The starting design is a nanobody (VHH) that sits against a mostly helical surface of its target, an HTH gntR-type domain-containing protein. All structures and binding changes described here are computational predictions, not observations.

Target sequence: MDMSGSATTMANDERLADRAYAGIVGIINGNHLEVGDRLPSEARLAETFGMSRTVIREALVRLAADGITGARRGAGSFVKRRPSERLAEHVPMDGLSATLGSYEVRFVLEAEAARLAAMRRSTEQMDDIDRAMARLRGALLASGPAHAEDMALHRAILQGTANPAFLTAFDHMHEEIDRIMRAGVDISRSRPPEAIAAMLNEHDVIVDAIRAQDADGAALAMRWHLSQGRKRLMP

Starting design: EVQLVESGGGLVQPGRSLTLSCAASGFTFSSNAMGWYRQAPGKQRELVAAIFGRSSIYADSVKGRFTISRDNAKNSIYLQMNSLRPEDTALYYCAAVDMSDGGREYWGQGTQVTVSS

Here is the predicted structure of the unmutated complex.
């Protein structure tokens, strides 16, 4: 049984695709490309980074899935959203793809967790969610960090599912999610006060839907919140 | 293809009321989140109201004055705006999030509301 050689080869290709991903974001930001601007061709990118066209294509697929790039038939790739330059202050280059890519998993995992929490949470678990929301509100309205309080609220919701596998899955993405939450607070505080108010409103509607035991509303509110969070990182 | 078409904007005096409508096509309202946003000149777009299942949320600045509602049979949402103030002057957008498509956002072209004496 020799799976180590195959796993090492796939891990090396994933590291190259991660570097290509980050490198392309660096081109977008460093060359000040705007939404709608064309990226260099796959061949040009492969040459620039010293990588195969297969690796570049994989990076472009990931960038498109994250909503950073799009493709035009017969015209190559173009910019759809620019990652915030503040994001680089919180996410190392080799972690950028994993961090932004975690949203796709979060959309599925956390929306269903919110649905189940609305159906299954105990009174005690609802009290825990309410307390976590109160702490988050206090932290966001203050001037200090709020990522720990944001994380605690999401974890309290996951506990309301009565299925520990949800929290286990969420915690495997802890580092990526922590980076997102740090960046999201930093970016929102660099904007007018309406940005922090919007973050609070997003969390309020999730908590209110869970309290009202509105399963479909809770799932929709969580997906909305995660969508807005991704948009904040890539205006 | 999802399309959102707003209507009902206009010029009104302070203290008066206005109803905005948004007709949607290309998706099912009952499985999607929908809302109203507004953008005043030189400001960022902000949430006004949204409807999620049986739940609705409102920006603090409009609570008690604005009411969002949905008519699933007409594939439409509405914003009843009462006690209008000059600060409510903005371009109002209908927005939808398609939950079946990973949270893709759709936007209307906007309808102008101007509140001035």
């Amino acid at each position: 049984m020799d799976m180590s050689g195959s796993a090492t080869t796939m891990a090396n290709d994933e590291r190259l695709a991660d570097r290509a991903y980050a490198g392309i974001v660096g081109i977008i930001n460093g060359n000040h490309l705007e939404v709608g601007d064309r990226l260099p061709s796959e061949a040009r990118l492969a040459e620039t980074f010293g990588m195969s066209r297969t690796v570049i294509r994989e990076a472009l697929v990931r960038l498109a899935a994250d909503g950073i790039t799009g493709a035009r038939r017969g015209a190559g790739s173009f910019v759809k959203r620019r990652p915030s330059e503040r994001l680089a202050e919180h996410v190392p280059m080799d972690g950028l793809s994993a961090t932004l890519g975690s949203y796709e998993v979060r959309f599925v995992l956390e929306a269903e967790a919110a649905r189940l929490a609305a159906m299954r949470r105990s009174t005690e678990q609802m009290d825990d969610i309410d307390r976590a929301m109160a702490r988050l509100r206090g932290a966001l309205l203050a001037s200090g960090p709020a990522h720990a309080e944001d994380m605690a609220l999401h974890r309290a919701i996951l506990q309301g599912t009565a299925n520990p596998a949800f929290l286990t899955a969420f915690d495997h993405m802890h580092e990526e999610i922590d980076r997102i939450m740090r960046a999201g607070v930093d970016i929102s505080r660099s904007r007018p006060p309406e940005a922090i108010a919007a973050m609070l409103n997003e969390h309020d509607v999730i908590v209110d839907a869970i309290r009202a035991q509105d399963a479909d509303g809770a799932a929709l509110a969580m997906r909305w919140h995660l969508s807005q969070g991704r948009k904040r990182l890539m205006p | 293809e999802v399309q959102l078409v707003e209507s009902g904007g206009g010029l009104v005096q302070p203290g008066r009321s206005l109803t905005l409508s948004c007709a949607a096509s290309g998706f099912t309202f009952s499985s999607n989140a929908m809302g109203w946003y507004r953008q005043a000149p030189g400001k960022q777009r902000e949430l006004v109201a949204a409807i999620f299942g049986r739940s609705s949320i409102y920006a603090d600045s409009v609570k008690g004055r604005f009411t969002i509602s949905r008519d699933n049979a007409k594939n439409s949402i509405y914003l009843q705006m009462n006690s209008l103030r000059p600060e409510d002057t903005a371009l109002y957008y209908c927005a939808a999030v398609d939950m079946s498509d990973g949270g893709r956002e759709y936007w209307g072209q906007g309808t102008q509301v101007t509140v001035s004496s």

Residues are numbered sequentially along each chain, not by an antibody scheme. From the binder's CDR2, Phe52 lies against target Val205, Leu220, Ala221 and Trp224, Ile57 meets target Asn201 and Val205, and Arg54 makes a backbone hydrogen bond to target Asp214. Framework Tyr37 and CDR3 Val97 also rest on the target's Trp224. Further along CDR3, Met99 contacts target Leu220 and Arg223, while Glu105 hydrogen-bonds to target Ser227 and Gln228 and forms a salt bridge with Lys231. Each step edits the parent sequence, meaning the best binder up to that point.

Step 1 is Gly53Leu+Gly103Ile, and one would expect this variant to bind more weakly than the parent sequence. Gly53 in CDR2 grazes target Asp214, Gly217 and Leu220, whereas Gly103 in CDR3 has no consistent partner. The variant cannot be placed reliably, so its contacts are unknown, although leucine may be too large for the space at position 53. Neither edit is kept.

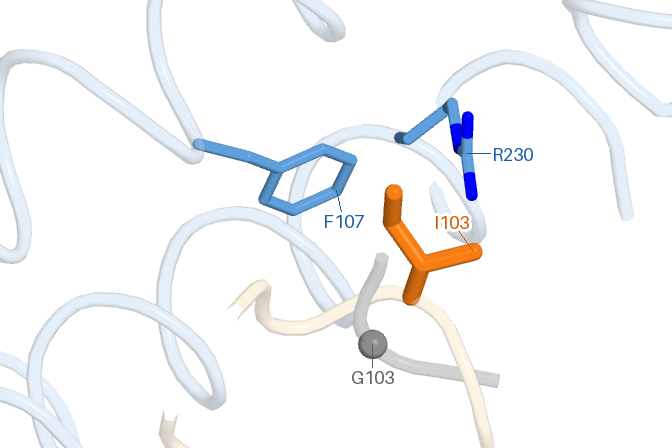
Gly103Ile near target Phe107 and Arg230, with the variant laid onto the parent's pose, the old side chain in gray, the new one in orange and target residues in blue. Dashes in these pictures mark polar contacts in a single prediction; the text goes by what most predictions agree on, which may be fewer bonds.

Step 2 sets Phe52Trp+Ser55Lys against the parent sequence: the variant is predicted to bind far more weakly. Phe52 occupies the hydrophobic patch around target Leu220 and Trp224, and Ser55 lightly touches target Ala209 and Asp214. Again no dependable pose emerges. The larger indole may not fit where the phenyl ring does, but the lysine could also contribute, and both edits are dropped.

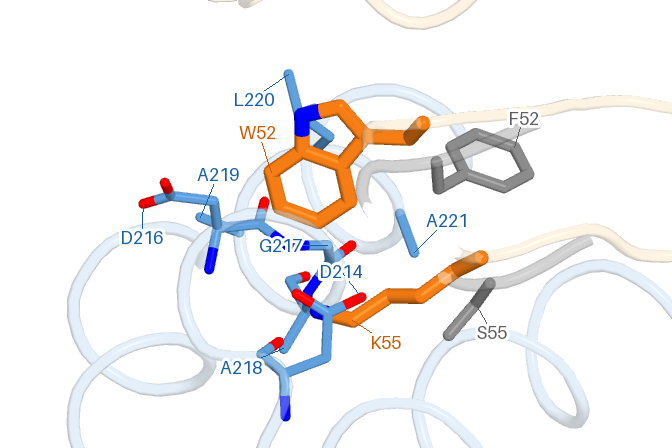
Phe52Trp+Ser55Lys laid onto the parent's pose, near target residues including Asp214, Gly217, Leu220 and Ala221.

When Met99Phe+Gly102Ile is introduced in step 3, predicted binding improves. Phe99 retains the methionine's contacts with target Leu220 and Arg223 and adds Phe107 and Trp224, although the backbone hydrogen bond to Arg223 is absent from this model. Ile102 only brushes target Arg230, much as the glycine does. An aromatic ring reaching two target aromatics is a plausible source of the gain, but the edits are not separated. Both enter the parent sequence.

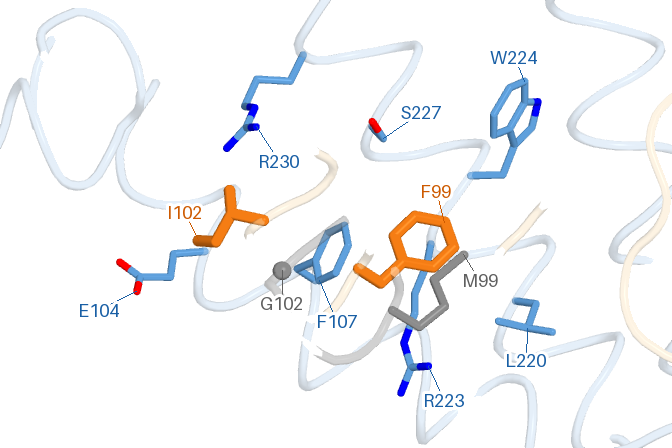
Met99Phe+Gly102Ile with target residues including Phe107, Leu220, Arg223, Trp224 and Arg230.

In step 4, the computed verdict on Ser30Ala is essentially unchanged binding. This CDR1 serine makes only glancing contact with target Leu220, and alanine makes no lasting contact at all. The hydroxyl appears to contribute little here, and the parent sequence stands.

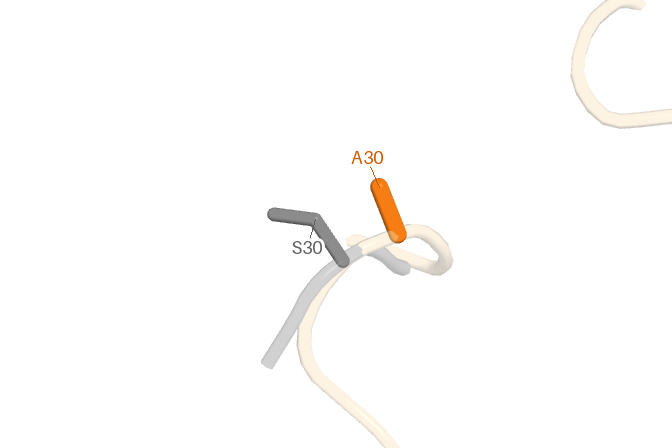
Ser30Ala, with no target residue close enough to be drawn.

For the Gly103Ile variant of step 5, we would expect binding on par with that of the parent sequence. A marginal contact with target Ser227 gives way to packing against target Phe107, but this hydrophobic contact brings no clear benefit and is not adopted. Since the edit is tolerated alone, suspicion for step 1 falls on Gly53Leu, though the parent sequence has since changed.

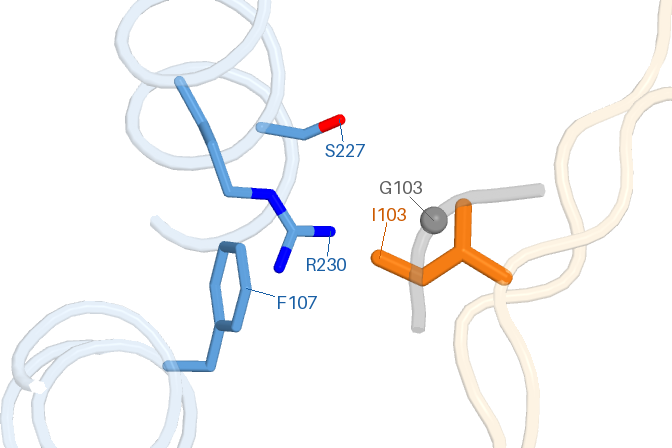
Gly103Ile with target Phe107, Ser227 and Arg230.

Step 6 is Tyr58Thr, which one would expect to bind about as tightly as the parent sequence. Either side chain at this CDR2 position only skims target Asn201, suggesting that the aromatic ring does little at the interface. Tyr58 stays.

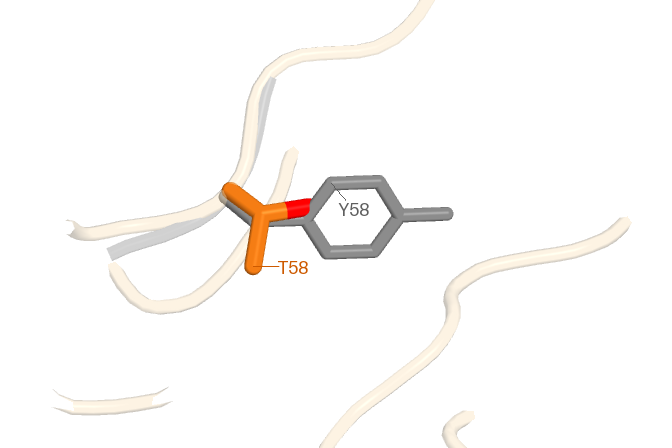
Tyr58Thr, with no target residue near enough to appear.

Step 7 compares Arg54Lys+Glu105Asp with the parent sequence: the variant is modelled to bind more tightly. Lys54 preserves the packing and backbone hydrogen bond with target Asp214 but lacks the arginine's hydrogen bond to the backbone of target Ala212. Asp105 keeps the salt bridge to target Lys231 with a side chain one carbon shorter. Both edits conserve charge, and the contacts do not explain the gain. The pair is carried forward.

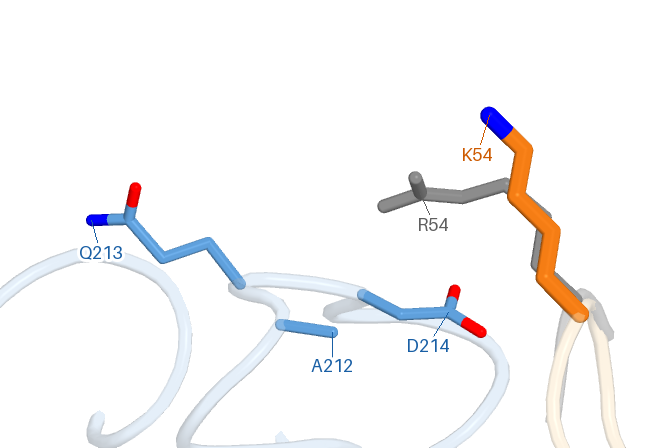
Arg54Lys with target Ala212, Gln213 and Asp214.

When Ile57Ala+Phe99Met is introduced in step 8, predicted binding weakens. Ala57 still reaches target Val205 but loses Asn201. Met99 holds on to target Leu220 and Arg223 but gives up Trp224, along with the backbone hydrogen bond to Arg223 that Phe99 makes in the current parent. Each edit reduces packing, so either could account for the loss, and neither is retained.

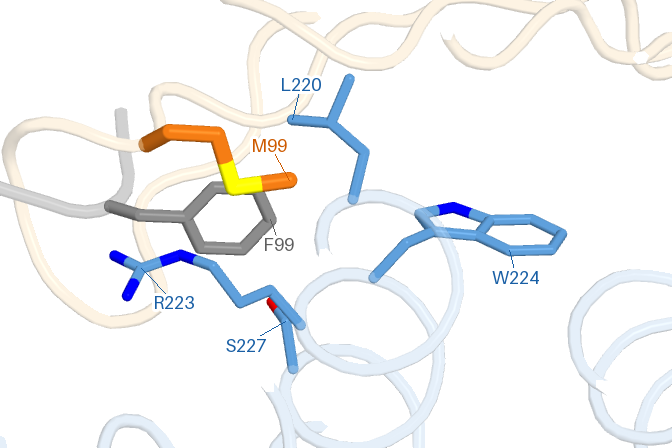
Phe99Met with target Leu220, Arg223, Trp224 and Ser227.

In step 9, the computed verdict on Ile102Asp+Asp105Trp is greatly reduced binding. In the parent sequence, Ile102 now lies against target Glu104 and Phe107 and makes a backbone hydrogen bond to Arg230, whereas Asp102 has only faint contact with target Ala65 and Arg230. A carboxylate probably suits that acidic and aromatic neighbourhood poorly. Trp105 gains packing against target Trp224 and Gln228 but forfeits the salt bridge to Lys231. The variant is discarded.

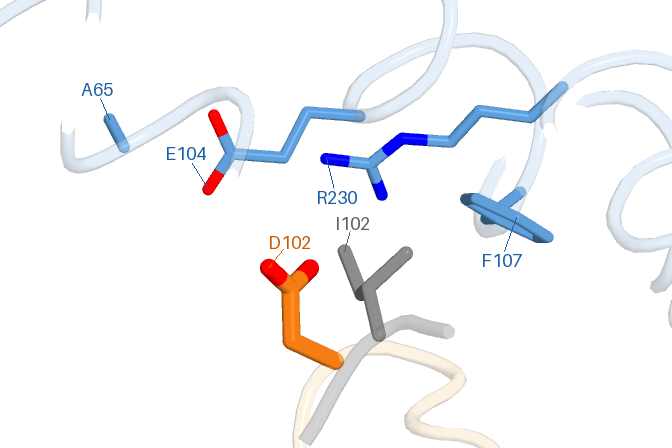
Ile102Asp with target Ala65, Glu104, Phe107 and Arg230.

For Lys54Arg+Ile57Ala in step 10, we would expect weaker binding than for the parent sequence. Arg54 keeps the lysine's contacts and adds a salt bridge to target Asp214 and a hydrogen bond to the backbone of target Gln213. Ala57 again loses target Asn201. Steps 8 and 10 share Ile57Ala, which suggests that the isoleucine's bulk matters, although neither isolates it. The parent sequence is unchanged.

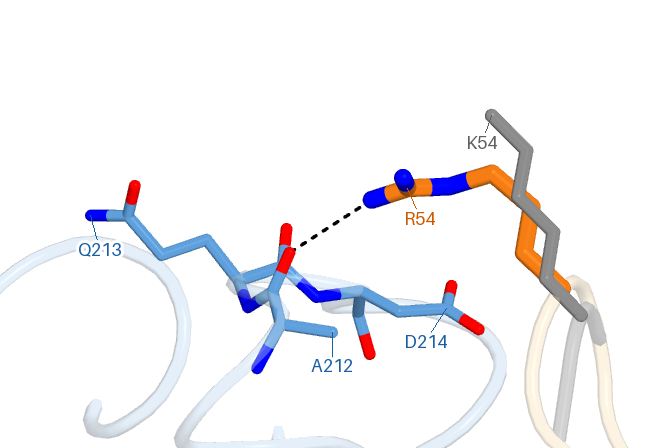
Lys54Arg with target Ala212, Gln213 and Asp214.

Step 11 is Ser31Met+Asn32Tyr, and one would expect it to bind about as tightly as the parent sequence. Both CDR1 positions remain at the fringe of target Leu220 despite their larger, more hydrophobic side chains. The extra surface apparently finds no partner, and the edits are set aside.

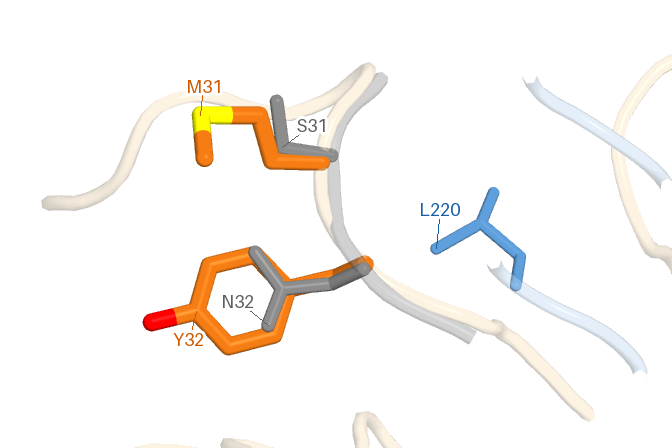
Ser31Met+Asn32Tyr with target Leu220.

Step 12 weighs Phe99Glu+Ile102Met against the parent sequence: the two are predicted to bind about equally. Glu99 loses target Leu220, Trp224 and the backbone hydrogen bond to Arg223, but forms a salt bridge with that arginine. Met102 stays against target Glu104, exchanges Phe107 for Tyr103 and loses the backbone hydrogen bond to Arg230. The new charge pair may offset the lost packing. Phe99 and Ile102 remain in place.

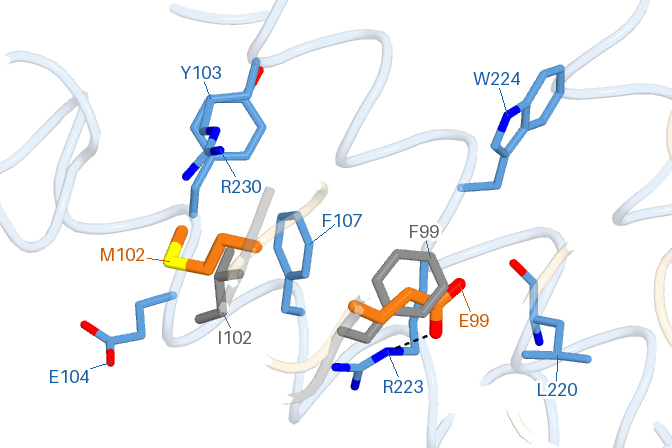
Phe99Glu+Ile102Met with target residues including Tyr103, Glu104, Phe107, Arg223 and Trp224.

When Phe52Ser+Val97Leu is introduced in step 13, modelled binding weakens. Phe52 spans target Val205, Gly217, Leu220, Ala221 and Trp224, of which the small, polar serine retains only Leu220. Leu97 loses the valine's contact with target Trp224, the pose shifts, and binder Lys54 no longer rests against target Asp214. Removing the ring plausibly unseats the binder, though the leucine may share responsibility. Both edits are rejected.

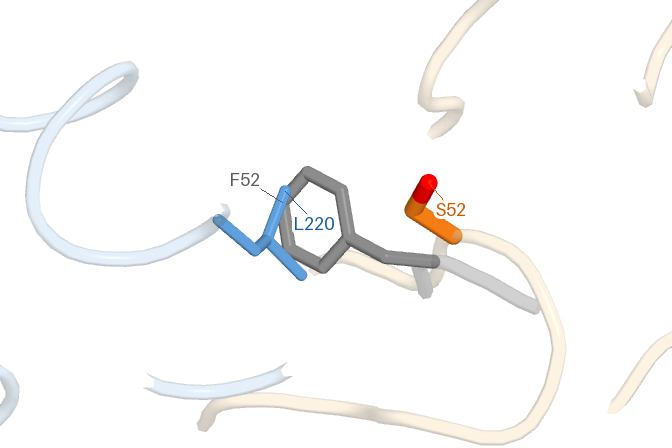
Phe52Ser with target Leu220, the parent binder laid onto the new pose.

In step 14, the computed verdict on Phe99Trp+Asp105Gln is reduced binding. Trp99 reaches target Phe107, Val108 and Ala111 and still contacts Arg223, but leaves Leu220 and Trp224. Neutral Gln105 replaces the salt bridge to target Lys231 with only slight contacts. Elsewhere, binder Ser31 and Tyr37 gain hydrogen bonds to target Arg223 and Gln228, respectively, and binder Ala50 meets target Trp224. These additions apparently fail to cover the losses, and the parent sequence stands.

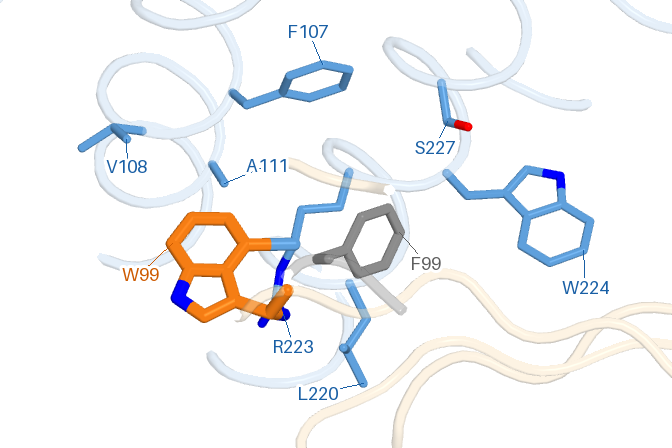
Phe99Trp with target residues including Phe107, Val108, Ala111, Arg223 and Trp224.

For the Val97Asp variant of step 15, we would expect stronger binding than for the parent sequence. Valine leans on target Trp224, whereas aspartate hydrogen-bonds to target Ser227 and forms a salt bridge with Lys231. Binder Tyr37 gains a hydrogen bond to target Gln228, and binder Ala50 and Ile102 settle against target Trp224 and Tyr103, respectively, while binder Lys54 loses its hold on target Asp214. The gain belongs to this single edit, probably because a polar group suits the serine and lysine facing it. Asp97 joins the parent sequence.

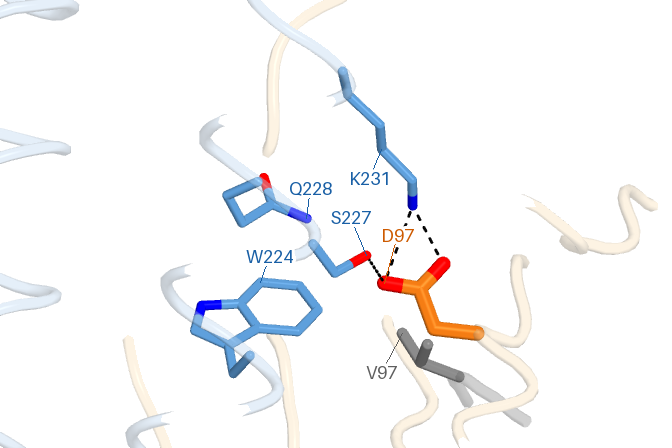
Val97Asp with target Trp224, Ser227, Gln228 and Lys231.

Step 16 is Ser30Arg, which one would expect to bind far more weakly than the parent sequence. Arginine, like serine, only grazes target Leu220, and the one contact lost is between binder Ile102 and target Tyr103. The contacts do not explain so large a drop. Because alanine is tolerated here, added size or positive charge may be responsible. Ser30 is kept.

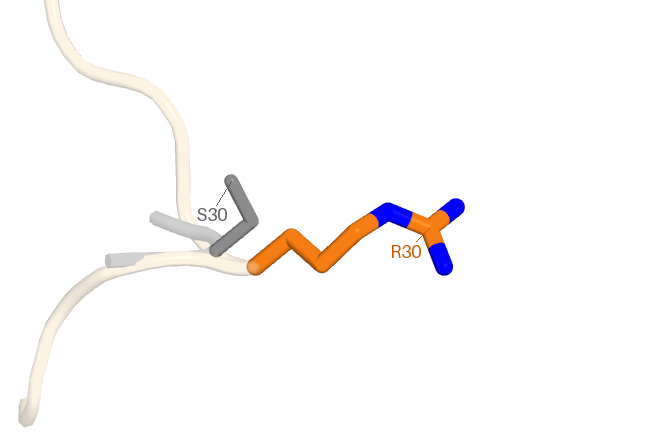
Ser30Arg, with no target residue within drawing range.

Step 17 sets Asp97Asn+Phe99Leu against the parent sequence: predicted binding is about the same. Asn97 rests on target Trp224 in place of the aspartate's bonds to Ser227 and Lys231. Leu99 keeps target Leu220, Arg223 and Trp224, loses Phe107 and gains a backbone hydrogen bond to Arg223. Binder Ile57 and Asp105 lose packing against target Trp224 and Lys231, respectively. In this combination, neither a charge at position 97 nor a ring at 99 appears essential, but the variant does not replace the parent sequence.

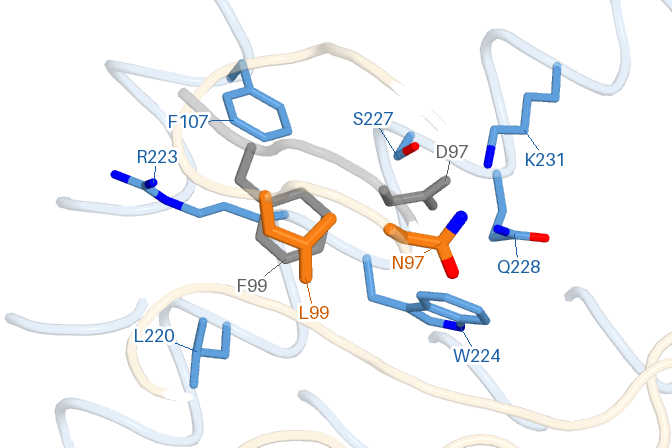
Asp97Asn+Phe99Leu with target residues including Phe107, Leu220, Arg223, Trp224, Ser227 and Lys231.

The best design overall is the step 15 variant, which differs from the start by Arg54Lys+Val97Asp+Met99Phe+Gly102Ile+Glu105Asp. It is predicted to bind far better than the starting design, and its interface is modelled with confidence.

Final design: EVQLVESGGGLVQPGRSLTLSCAASGFTFSSNAMGWYRQAPGKQRELVAAIFGKSSIYADSVKGRFTISRDNAKNSIYLQMNSLRPEDTALYYCAADDFSDIGRDYWGQGTQVTVSS

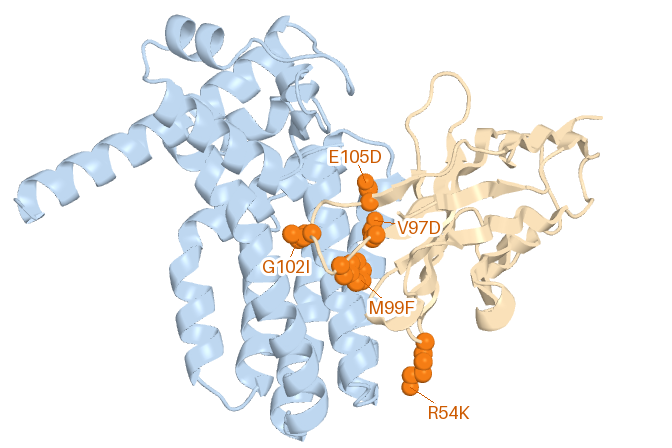
The whole final complex, with the target in pale blue, the binder in pale orange and the side chains that differ from the start as orange spheres.

The predictions favor a binder that surrounds target Trp224 and the nearby Val205, Leu220 and Ala221 with hydrophobic side chains. Binder Phe52, Ile57 and Phe99 carry this patch, supported by Ala33, Leu47 and Ala50. Position 52 does best with phenylalanine and 57 with the bulk of isoleucine, while 99 also accepts leucine, or a glutamate paired with target Arg223, each seen alongside a second edit. Binder position 102 suits isoleucine or methionine against the target helix bearing Tyr103, Glu104 and Phe107. Facing target Ser227, Gln228 and Lys231, the favored chemistry is polar: aspartate or possibly asparagine at binder position 97, an acid at 105, and a hydrogen bond from Tyr37.

The predictions argue against arginine at binder position 30. On the less direct evidence of paired edits, they also disfavor tryptophan or serine at 52, leucine at 53, alanine at 57, tryptophan at 99, aspartate at 102 and loss of the negative charge at 105. Larger side chains at binder positions 31, 32 and 103 bring no predicted advantage.